A binder for this site on the bacterial ribosomal protein S18 acetylase RimI faces a mixed chemical problem. Aromatic and aliphatic side chains lie among charged groups and polar loops, so covering the nonpolar surface also means finding partners for polar atoms that lose their water.

Target sequence: MITTWFLQYQGPIQLLPILPENCLLMEATVASPELSQFLFTAVGNHWQWFSRLSWDYQQWLSYLSNESVRTWVLYQRGTPAGFIELNYHADSQQGPSVELKFFGLLPAFTGQGLGPKLLQAAIALGQQWLTGSTPDTIAGTSANVWVHTCSDDHPAALPTYQKAGFVIYRTSKDPADTPDNYAEAALCREYIYSRLAYFK

Starting nanobody (VHH) sequence: EVQLVESGGGLVQAGGSLGLSCSASGLTLSRNPNGWYRQAPGKQREFVARIVVPGRTFYADTVKGRFTISRDNAKNTVYLQMNSLKPEDTAVYYCSSLLFTGKTYWGQGTLVTVSS

This is the structural model for those sequences.
């Protein structure tokens, strides 16, 4: 049984964070299946992110070419350290929203305080996407930035979102993934790890 | 090189209309929030209008109903149509593009003078 929490950001308008001098956050404006597959698998490896492991090149390219999907990469010392993927949703009764679809750090870059900064960036980017607002240029409307996380994600994920100002508005419970999904995910991880282990 | 270039400023009688345009090179306006701001002599720069992706618009209360922001993605140009102009609309008008890395690009500004 997997529990999924849906959270809406209810804190103030955020600034983009001040990053360490050796860090850079850049948008990946060219759709790159190679880059996104790498980031998805390298970050999601320990958290059983299965949803895209079977995607072929064209599925990735079609997804990434959609104007409602945007990706930012965090670099530390010229090296990919993590990423943010945001999804724009045009229609609800409360207006458009931005979903924090995926975000996280590669394992080698955890433990340096970069996680909270990356989350702050995701919130600020979502707010800027929805209204173009910063603390200096408030548009006068609230921005609906939201996220979901499940019981299979890192155990600190839910508390981290709540501490950052996200508030649970819906909870669902679903069966765990099927054996076919696990077998496919294990094959993808084996392939990725064998190539990463080659460089180690 | 990123450049934002405003045009269309000038002298206009109160109650009149004026259209501003801002052409961009070196960046794609449709991927970022774009805006118009203005600065009267001795005052801080203030927000006038904003258009975001994919096209929602926002206005300062002082211009709502009189000004219209729009964007032509094919021409990489953002516009500000100003109607029912008042002397208090006299200012230098700046266009902007807010990159999603936090950097804001600004144009050089175009002067709008509204005479009574």
């Amino acid at each position: 049984m997997i529990t999924t929490w849906f959270l809406q950001y209810q804190g103030p308008i955020q600034l983009l964070p001040i990053l360490p001098e050796n860090c850079l956050l850049m948008e990946a404006t060219v759709a790159s299946p190679e880059l996104s597959q790498f980031l998805f698998t390298a970050v999601g490896n320990h958290w059983q992110w299965f949803s895209r492991l079977s995607w072929d090149y064209q599925q990735w390219l079609s997804y990434l070419s959609n104007e409602s999907v945007r990706t930012w990469v965090l670099y530390q010392r010229g090296t990919p350290a993590g990423f943010i993927e945001l999804n724009y949703h045009a229609d609800s009764q409360q207006g458009p929203s931005v979903e924090l679809k995926f975000f996280g750090l590669l394992p080698a870059f955890t433990g340096q305080g970069l996680g909270p900064k990356l989350l702050q960036a995701a919130i600020a980017l979502g707010q800027q996407w929805l209204t173009g607002s910063t603390p200096d240029t408030i548009a006068g409307t609230s921005a609906n930035v939201w996220v979901h996380t499940c019981s299979d994600d890192h155990p600190a994920a839910l508390p981290t979102y709540q501490k950052a100002g996200f508030v649970i508005y819906r909870t669902s419970k679903d069966p765990a993934d099927t054996p076919d999904n696990y077998a496919e995910a294990a094959l993808c991880r084996e392939y990725i790890y064998s190539r990463l282990a080659y460089f180690k | 090189e990123v450049q934002l270039v405003e045009s269309g400023g000038g002298l206009v009688q109160a109650g009149g209309s004026l259209g501003l345009s801002c052409s961009a090179s070196g960046l794609t306006l449709s991927r970022n929030p774009n805006g118009w701001y203005r600065q009267a002599p001795g005052k801080q720069r203030e927000f006038v209008a904003r258009i975001v992706v994919p096209g929602r618009t926002f206005y300062a209360d002082t211009v709502k109903g009189r000004f219209t922001i729009s964007r032509d993605n094919a021409k990489n140009t953002v516009y500000l149509q100003m109607n029912s102009l008042k002397p208090e609309d006299t200012a230098v008008y700046y266009c902007s593009s807010l990159l999603f890395t936090g950097k804001t690009y600004w144009g050089q500004g175009t002067l709008v003078t509204v005479s009574s």

All structures and outcomes here come from computational prediction, not measurement, and real binding may differ. Residues are numbered sequentially along each chain, not by an antibody scheme.

The nanobody starts with all three binding loops engaged. R31 in CDR1 forms a salt bridge with target E27, R50 in CDR2 hydrogen-bonds to the target backbone around G132, and F100 in CDR3 lies against target W72, W129 and their neighbors. Each design is made from the parent, meaning the best design so far.

## Design 1: L98Y

What happens when L98Y puts a phenol ring into CDR3?

Prediction: The edit is disfavored by the calculation, and the starting sequence remains the parent. Binder L98 rests against target Q128, whereas the edited nanobody cannot be placed reliably. The larger ring may be hard to accommodate in this parent, but there are no dependable contacts to confirm that.

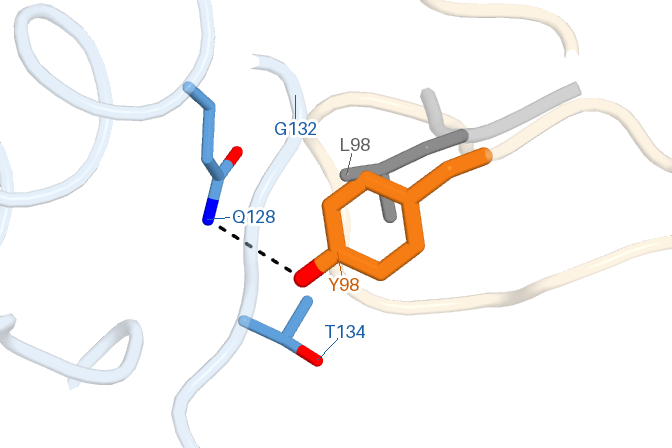
L98Y near target Q128, G132 and T134, with the old side chain gray, the new one orange and target residues blue. Here and below, any dashes link polar atoms that lie close in one sampled model; the text goes by what most predictions agree on, which may be fewer bonds.

## Design 2: S30R, L98Y and G102T

How does L98Y fare alongside S30R in CDR1 and G102T in CDR3?

Prediction: The combination is expected to enhance affinity and becomes the parent. Binder S30 has no stable partner, but R30 forms a salt bridge with target E67. Y98 keeps the contact with target Q128, adds a hydrogen bond to it and reaches T134 and P135. Binder G102 grazes target L16, while T102 makes no lasting contact.

Elsewhere, binder N32, V53 and T101 gain hydrogen bonds to target R70, Y88 and L25, respectively. Binder R50 loses its bond to the target T137 backbone, and V53 leaves target W129. The new charge pair plausibly helps, but this design cannot assign credit to one edit.

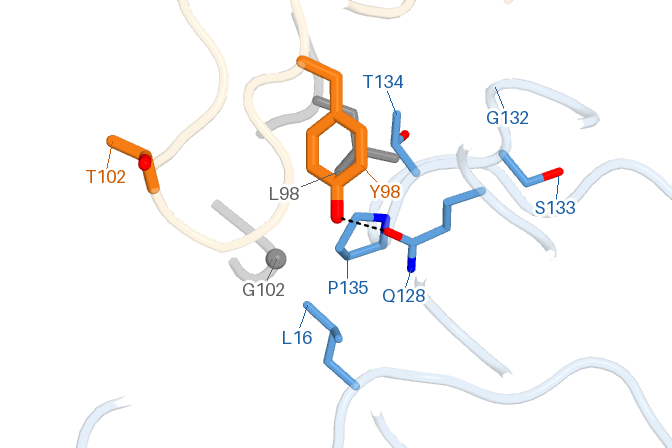
L98Y and G102T with target L16, Q128, T134 and P135.

## Design 3: R30Y, R50L and F58S

What follows from combining R30Y in CDR1 with R50L and F58S in CDR2?

Prediction: This design is strongly disfavored by the calculation and is set aside. In the parent, R30 pairs with target E67, R50 hydrogen-bonds to the backbone of target T131 and G132, and F58 covers target T131 and T141. The edits remove both charges and the ring at 58, and no reliable complex emerges. Their separate costs cannot be read from this result.

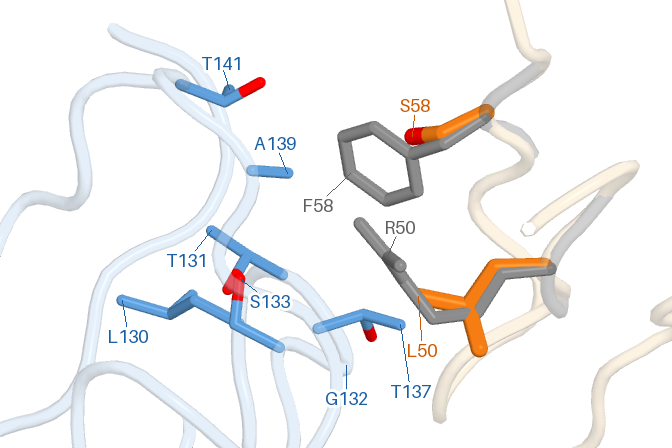
R50L and F58S laid onto the parent's pose, near target T131, G132, T137 and T141.

## Design 4: P54F

Does P54F, an aromatic replacement in CDR2, matter?

Prediction: Expected affinity is about unchanged, so the parent keeps P54. Proline contacts target Y88, and phenylalanine reaches both Y88 and W129. Neighboring binder V53 gains contact with W129 but loses its backbone hydrogen bond to Y88. The added packing and the lost bond may offset each other.

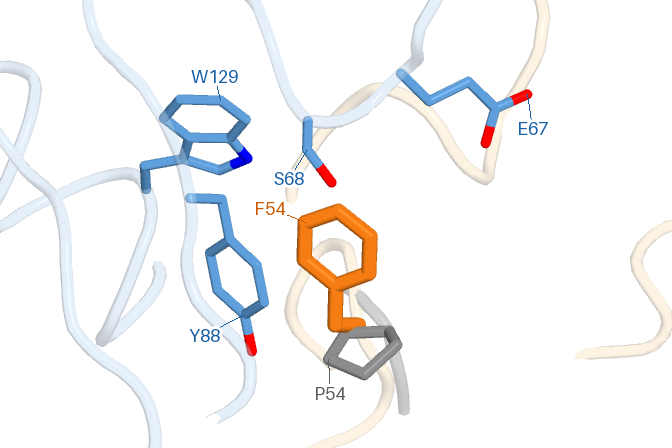
P54F beside target Y88 and W129.

## Design 5: R30L

What is the effect of R30L, which makes this CDR1 position nonpolar?

Prediction: The edit is expected to reduce affinity greatly, and R30 stays. Leucine cannot reproduce the salt bridge to target E67, and the nanobody's placement becomes uncertain. This single edit suggests that the parent relies on the charge pair.

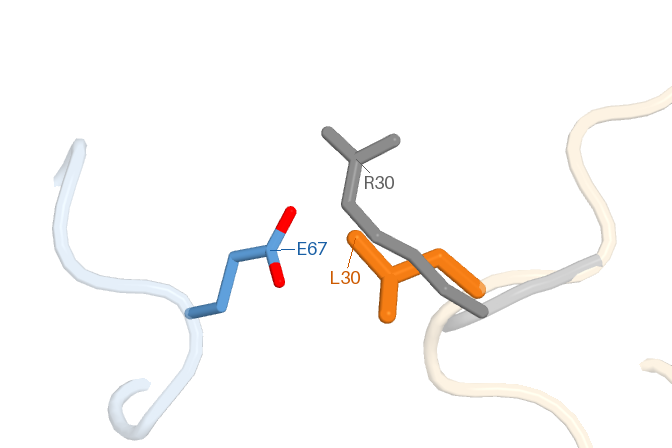
R30L laid onto the parent's pose, beside target E67.

## Design 6: R30Y

How does R30Y behave on its own?

Prediction: The calculation strongly disfavors it, leaving the parent as it is. The salt bridge to target E67 is again removed, and no trustworthy binding geometry remains. Tyrosine can donate a hydrogen bond but, like leucine, is uncharged. The two results suggest that neither bulk nor a hydroxyl replaces arginine's charge.

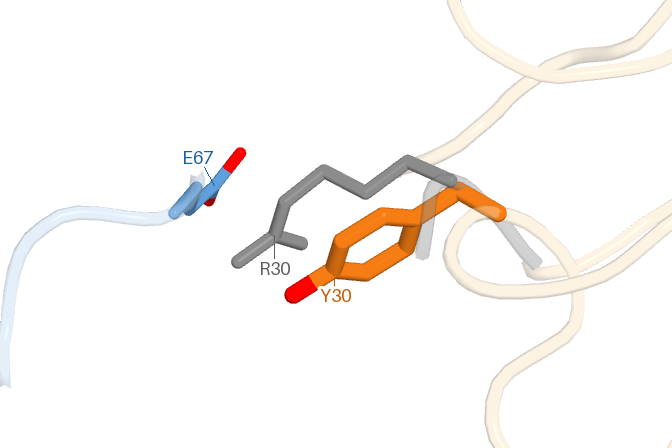
R30Y beside target E67.

## Design 7: V53L

What does the longer side chain of V53L do in CDR2?

Prediction: The calculation is essentially indifferent, and the edit is not carried forward. V53 hydrogen-bonds to target Y88 through its backbone, while L53 leans against that residue instead. Trading one interaction for the other appears to be an even exchange.

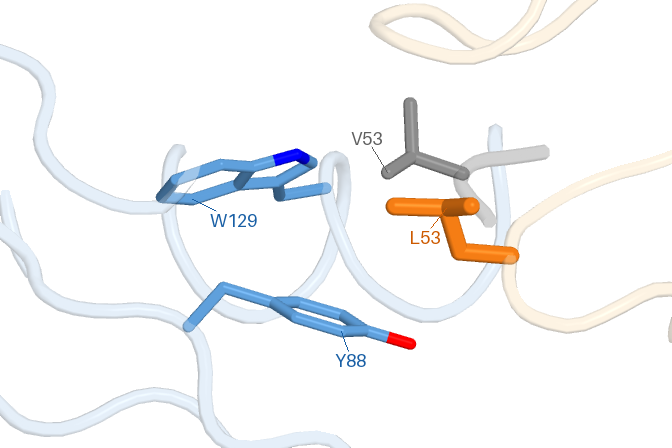
V53L near target Y88 and W129.

## Design 8: V53P

What if V53P constrains the backbone at the same position?

Prediction: Proline is favored by the calculation and enters the parent. The backbone hydrogen bond to target Y88 disappears, and P53 only brushes target Y88 and W129, so the contacts do not explain the gain. One possibility is that proline holds CDR2 in a suitable shape, which valine and leucine do less well.

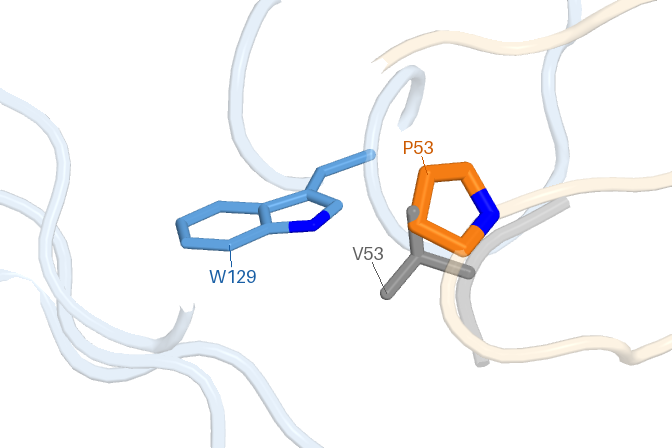
V53P beside target W129.

## Design 9: R56E

How does the interface respond to the charge reversal R56E in CDR2?

Prediction: Reduced affinity is expected, so R56 is retained. Both residues touch target P96, but only arginine hydrogen-bonds to the target L130 backbone. Glutamate has no donor to offer a backbone carbonyl, which may account for part of the cost.

The changes also spread. Binder F58 trades target T131 for P96, and binder T101 loses its bond to target L25. Gains such as a backbone hydrogen bond between binder P53 and target W129 apparently do not compensate.

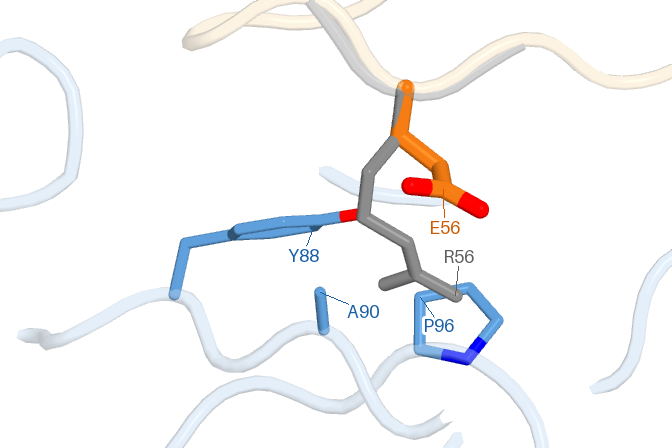
R56E near target Y88, A90 and P96, with the parent laid onto the new pose.

## Design 10: F100I

What comes of F100I, which exchanges a CDR3 ring for a branched side chain?

Prediction: A large reduction in affinity is expected, and the edit is dropped. Binder F100 nestles among target R70, W72, L125, Q128 and W129, whereas the isoleucine design has no well-defined placement. A broad, flat ring probably fits these tryptophans and long side chains in a way that hydrophobicity alone does not ensure.

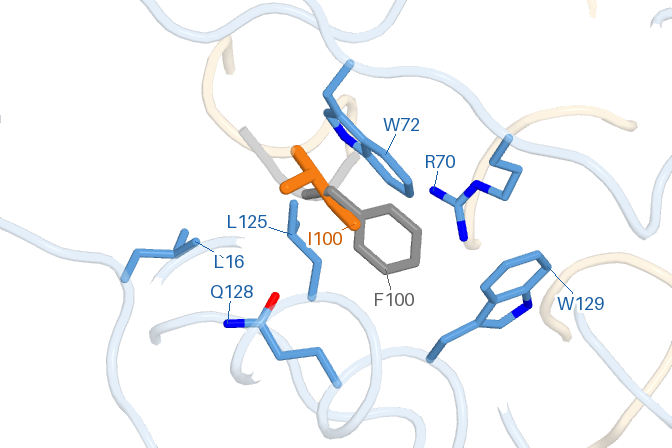
F100I among target R70, W72, L125, Q128 and W129.

## Design 11: F100P

How does the compact, nonaromatic ring introduced by F100P fare?

Prediction: It is disfavored by the calculation, and F100 remains. Of phenylalanine's partners, proline keeps only target L125, and binder T101 also loses its packing against target W72. A new hydrogen bond from framework Y37 to target T137 seems insufficient to repay the lost coverage.

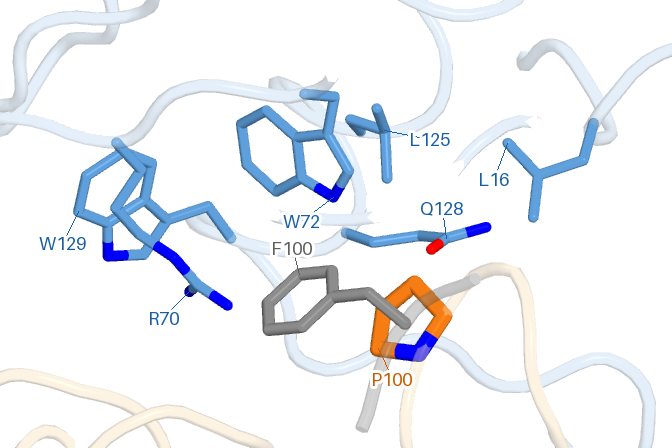
F100P with target W72, L125 and W129.

## Design 12: F100G

What happens when F100G removes the side chain altogether?

Prediction: The edit is expected to reduce affinity and is not kept. Glycine gives up the ring's contacts and only skims target E27. The nanobody shifts, and its R31 loses target E27 and R70 while bonding to the L64 backbone. All three replacements point to a need for the aromatic ring, although the contacts do not show why isoleucine costs most.

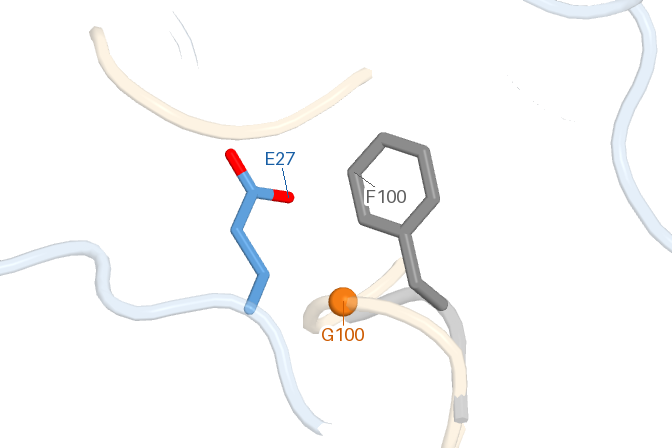
F100G near target E27, with the parent laid onto the new pose.

## Design 13: T101I

What results when T101I replaces a CDR3 hydroxyl with more hydrocarbon?

Prediction: The calculation disfavors the edit, so T101 stays. Threonine contacts target L16, L25 and W72, and hydrogen-bonds to W72 and the L25 backbone. Isoleucine keeps the packing and adds target L125, but loses both bonds. This largely nonpolar patch thus seems to contain polar atoms that need a partner.

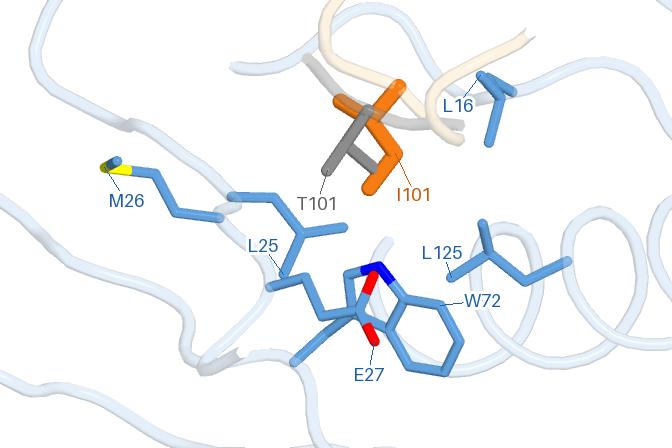
T101I among target L16, L25, W72 and L125.

## Design 14: P54Y

With P53 in place, what does P54Y do in CDR2?

Prediction: The edit is expected to enhance affinity and is carried forward. Tyrosine, like proline, lies against target Y88. Binder P53 now sits more firmly on target W129, and R50 gains a hydrogen bond to target T137, while R56 loses target P96 and L130.

The benefit may come from this resettling of the loop. Because the neutral P54F edit belongs to a parent with V53, the comparison does not isolate tyrosine's hydroxyl.

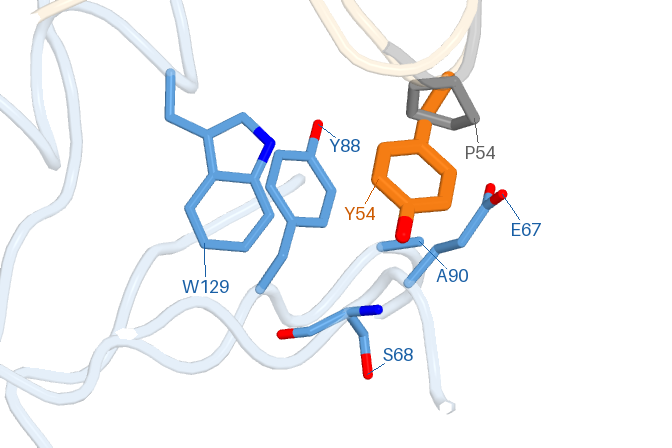
P54Y near target E67, S68, Y88 and W129.

## Design 15: Y98L

What is the effect of Y98L, which restores the starting residue in CDR3?

Prediction: The reversion is disfavored by the calculation, and Y98 is kept. Leucine still touches target Q128 but cannot hydrogen-bond to it through its side chain. Binder T101 also loses target W72, although R56 regains target P96. Since L98Y alone is disfavored in the starting nanobody, tyrosine's value appears to depend on the other edits present.

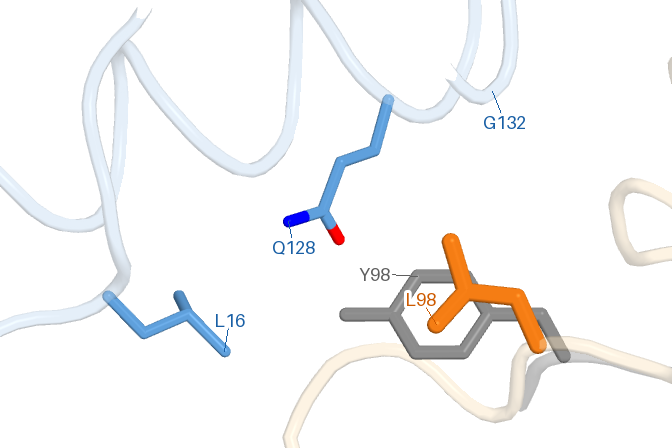
Y98L with target L16, Q128 and G132.

## Design 16: R50I

How does CDR2 respond to the aliphatic replacement R50I?

Prediction: Affinity is expected to fall sharply, and the parent stands. R50 hydrogen-bonds to target T137 and to the backbone of T131 and G132. Isoleucine's side chain has no donors, and the complex can no longer be modelled with confidence. Arginine probably anchors this target loop through its reach and hydrogen bonding.

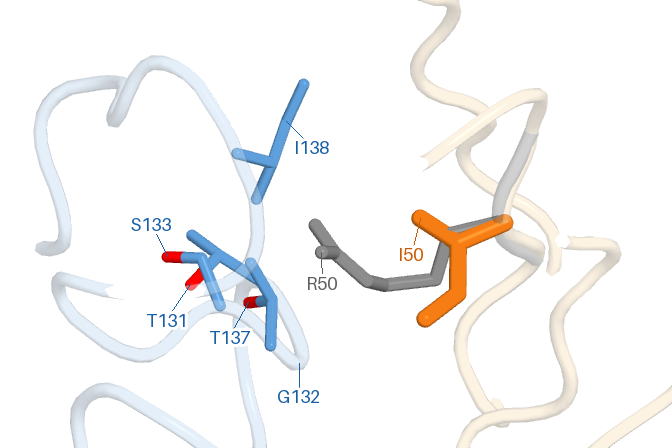
R50I laid onto the parent's pose, near target T131, G132 and T137.

## What the site asks of a binder

The best overall is design 14, which carries S30R, V53P, P54Y, L98Y and G102T. The calculation strongly favors it over the start and models its interface with confidence.

Final sequence: EVQLVESGGGLVQAGGSLGLSCSASGLTLRRNPNGWYRQAPGKQREFVARIVPYGRTFYADTVKGRFTISRDNAKNTVYLQMNSLKPEDTAVYYCSSYLFTTKTYWGQGTLVTVSS

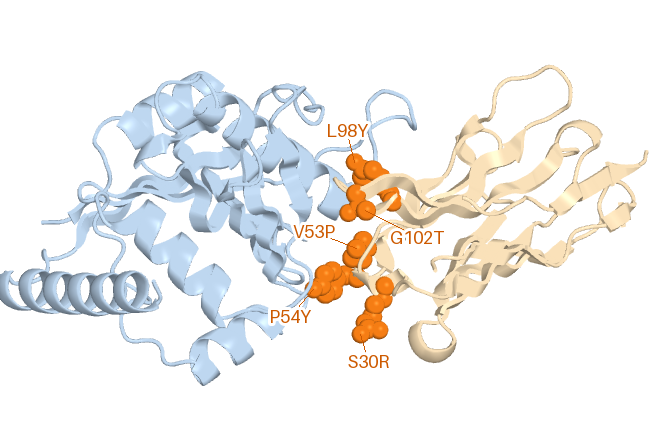
The final complex, with the target pale blue, the binder pale orange and side chains that differ from the start as orange spheres.

The predictions favor an aromatic anchor supported by specific polar contacts. Binder F100 covers the target patch around W72, L125 and W129, and T101 supplies a small polar partner for target L25 and W72. Arginine is preferred at binder position 30, opposite target E67, and at 50, against the target backbone at T131 and G132.

In this setting, the predictions also favor binder Y98 beside target Q128, and binder P53 and Y54 near target W129 and Y88. G102T is carried along without separate evidence of benefit.

They disfavor uncharged replacements for R30 or R50, nonaromatic replacements for F100, isoleucine at 101 and, in the parent tested, glutamate at 56. Extra nonpolar contact brings no predicted gain in the designs that trade a hydrogen bond for it through P54F, V53L or T101I.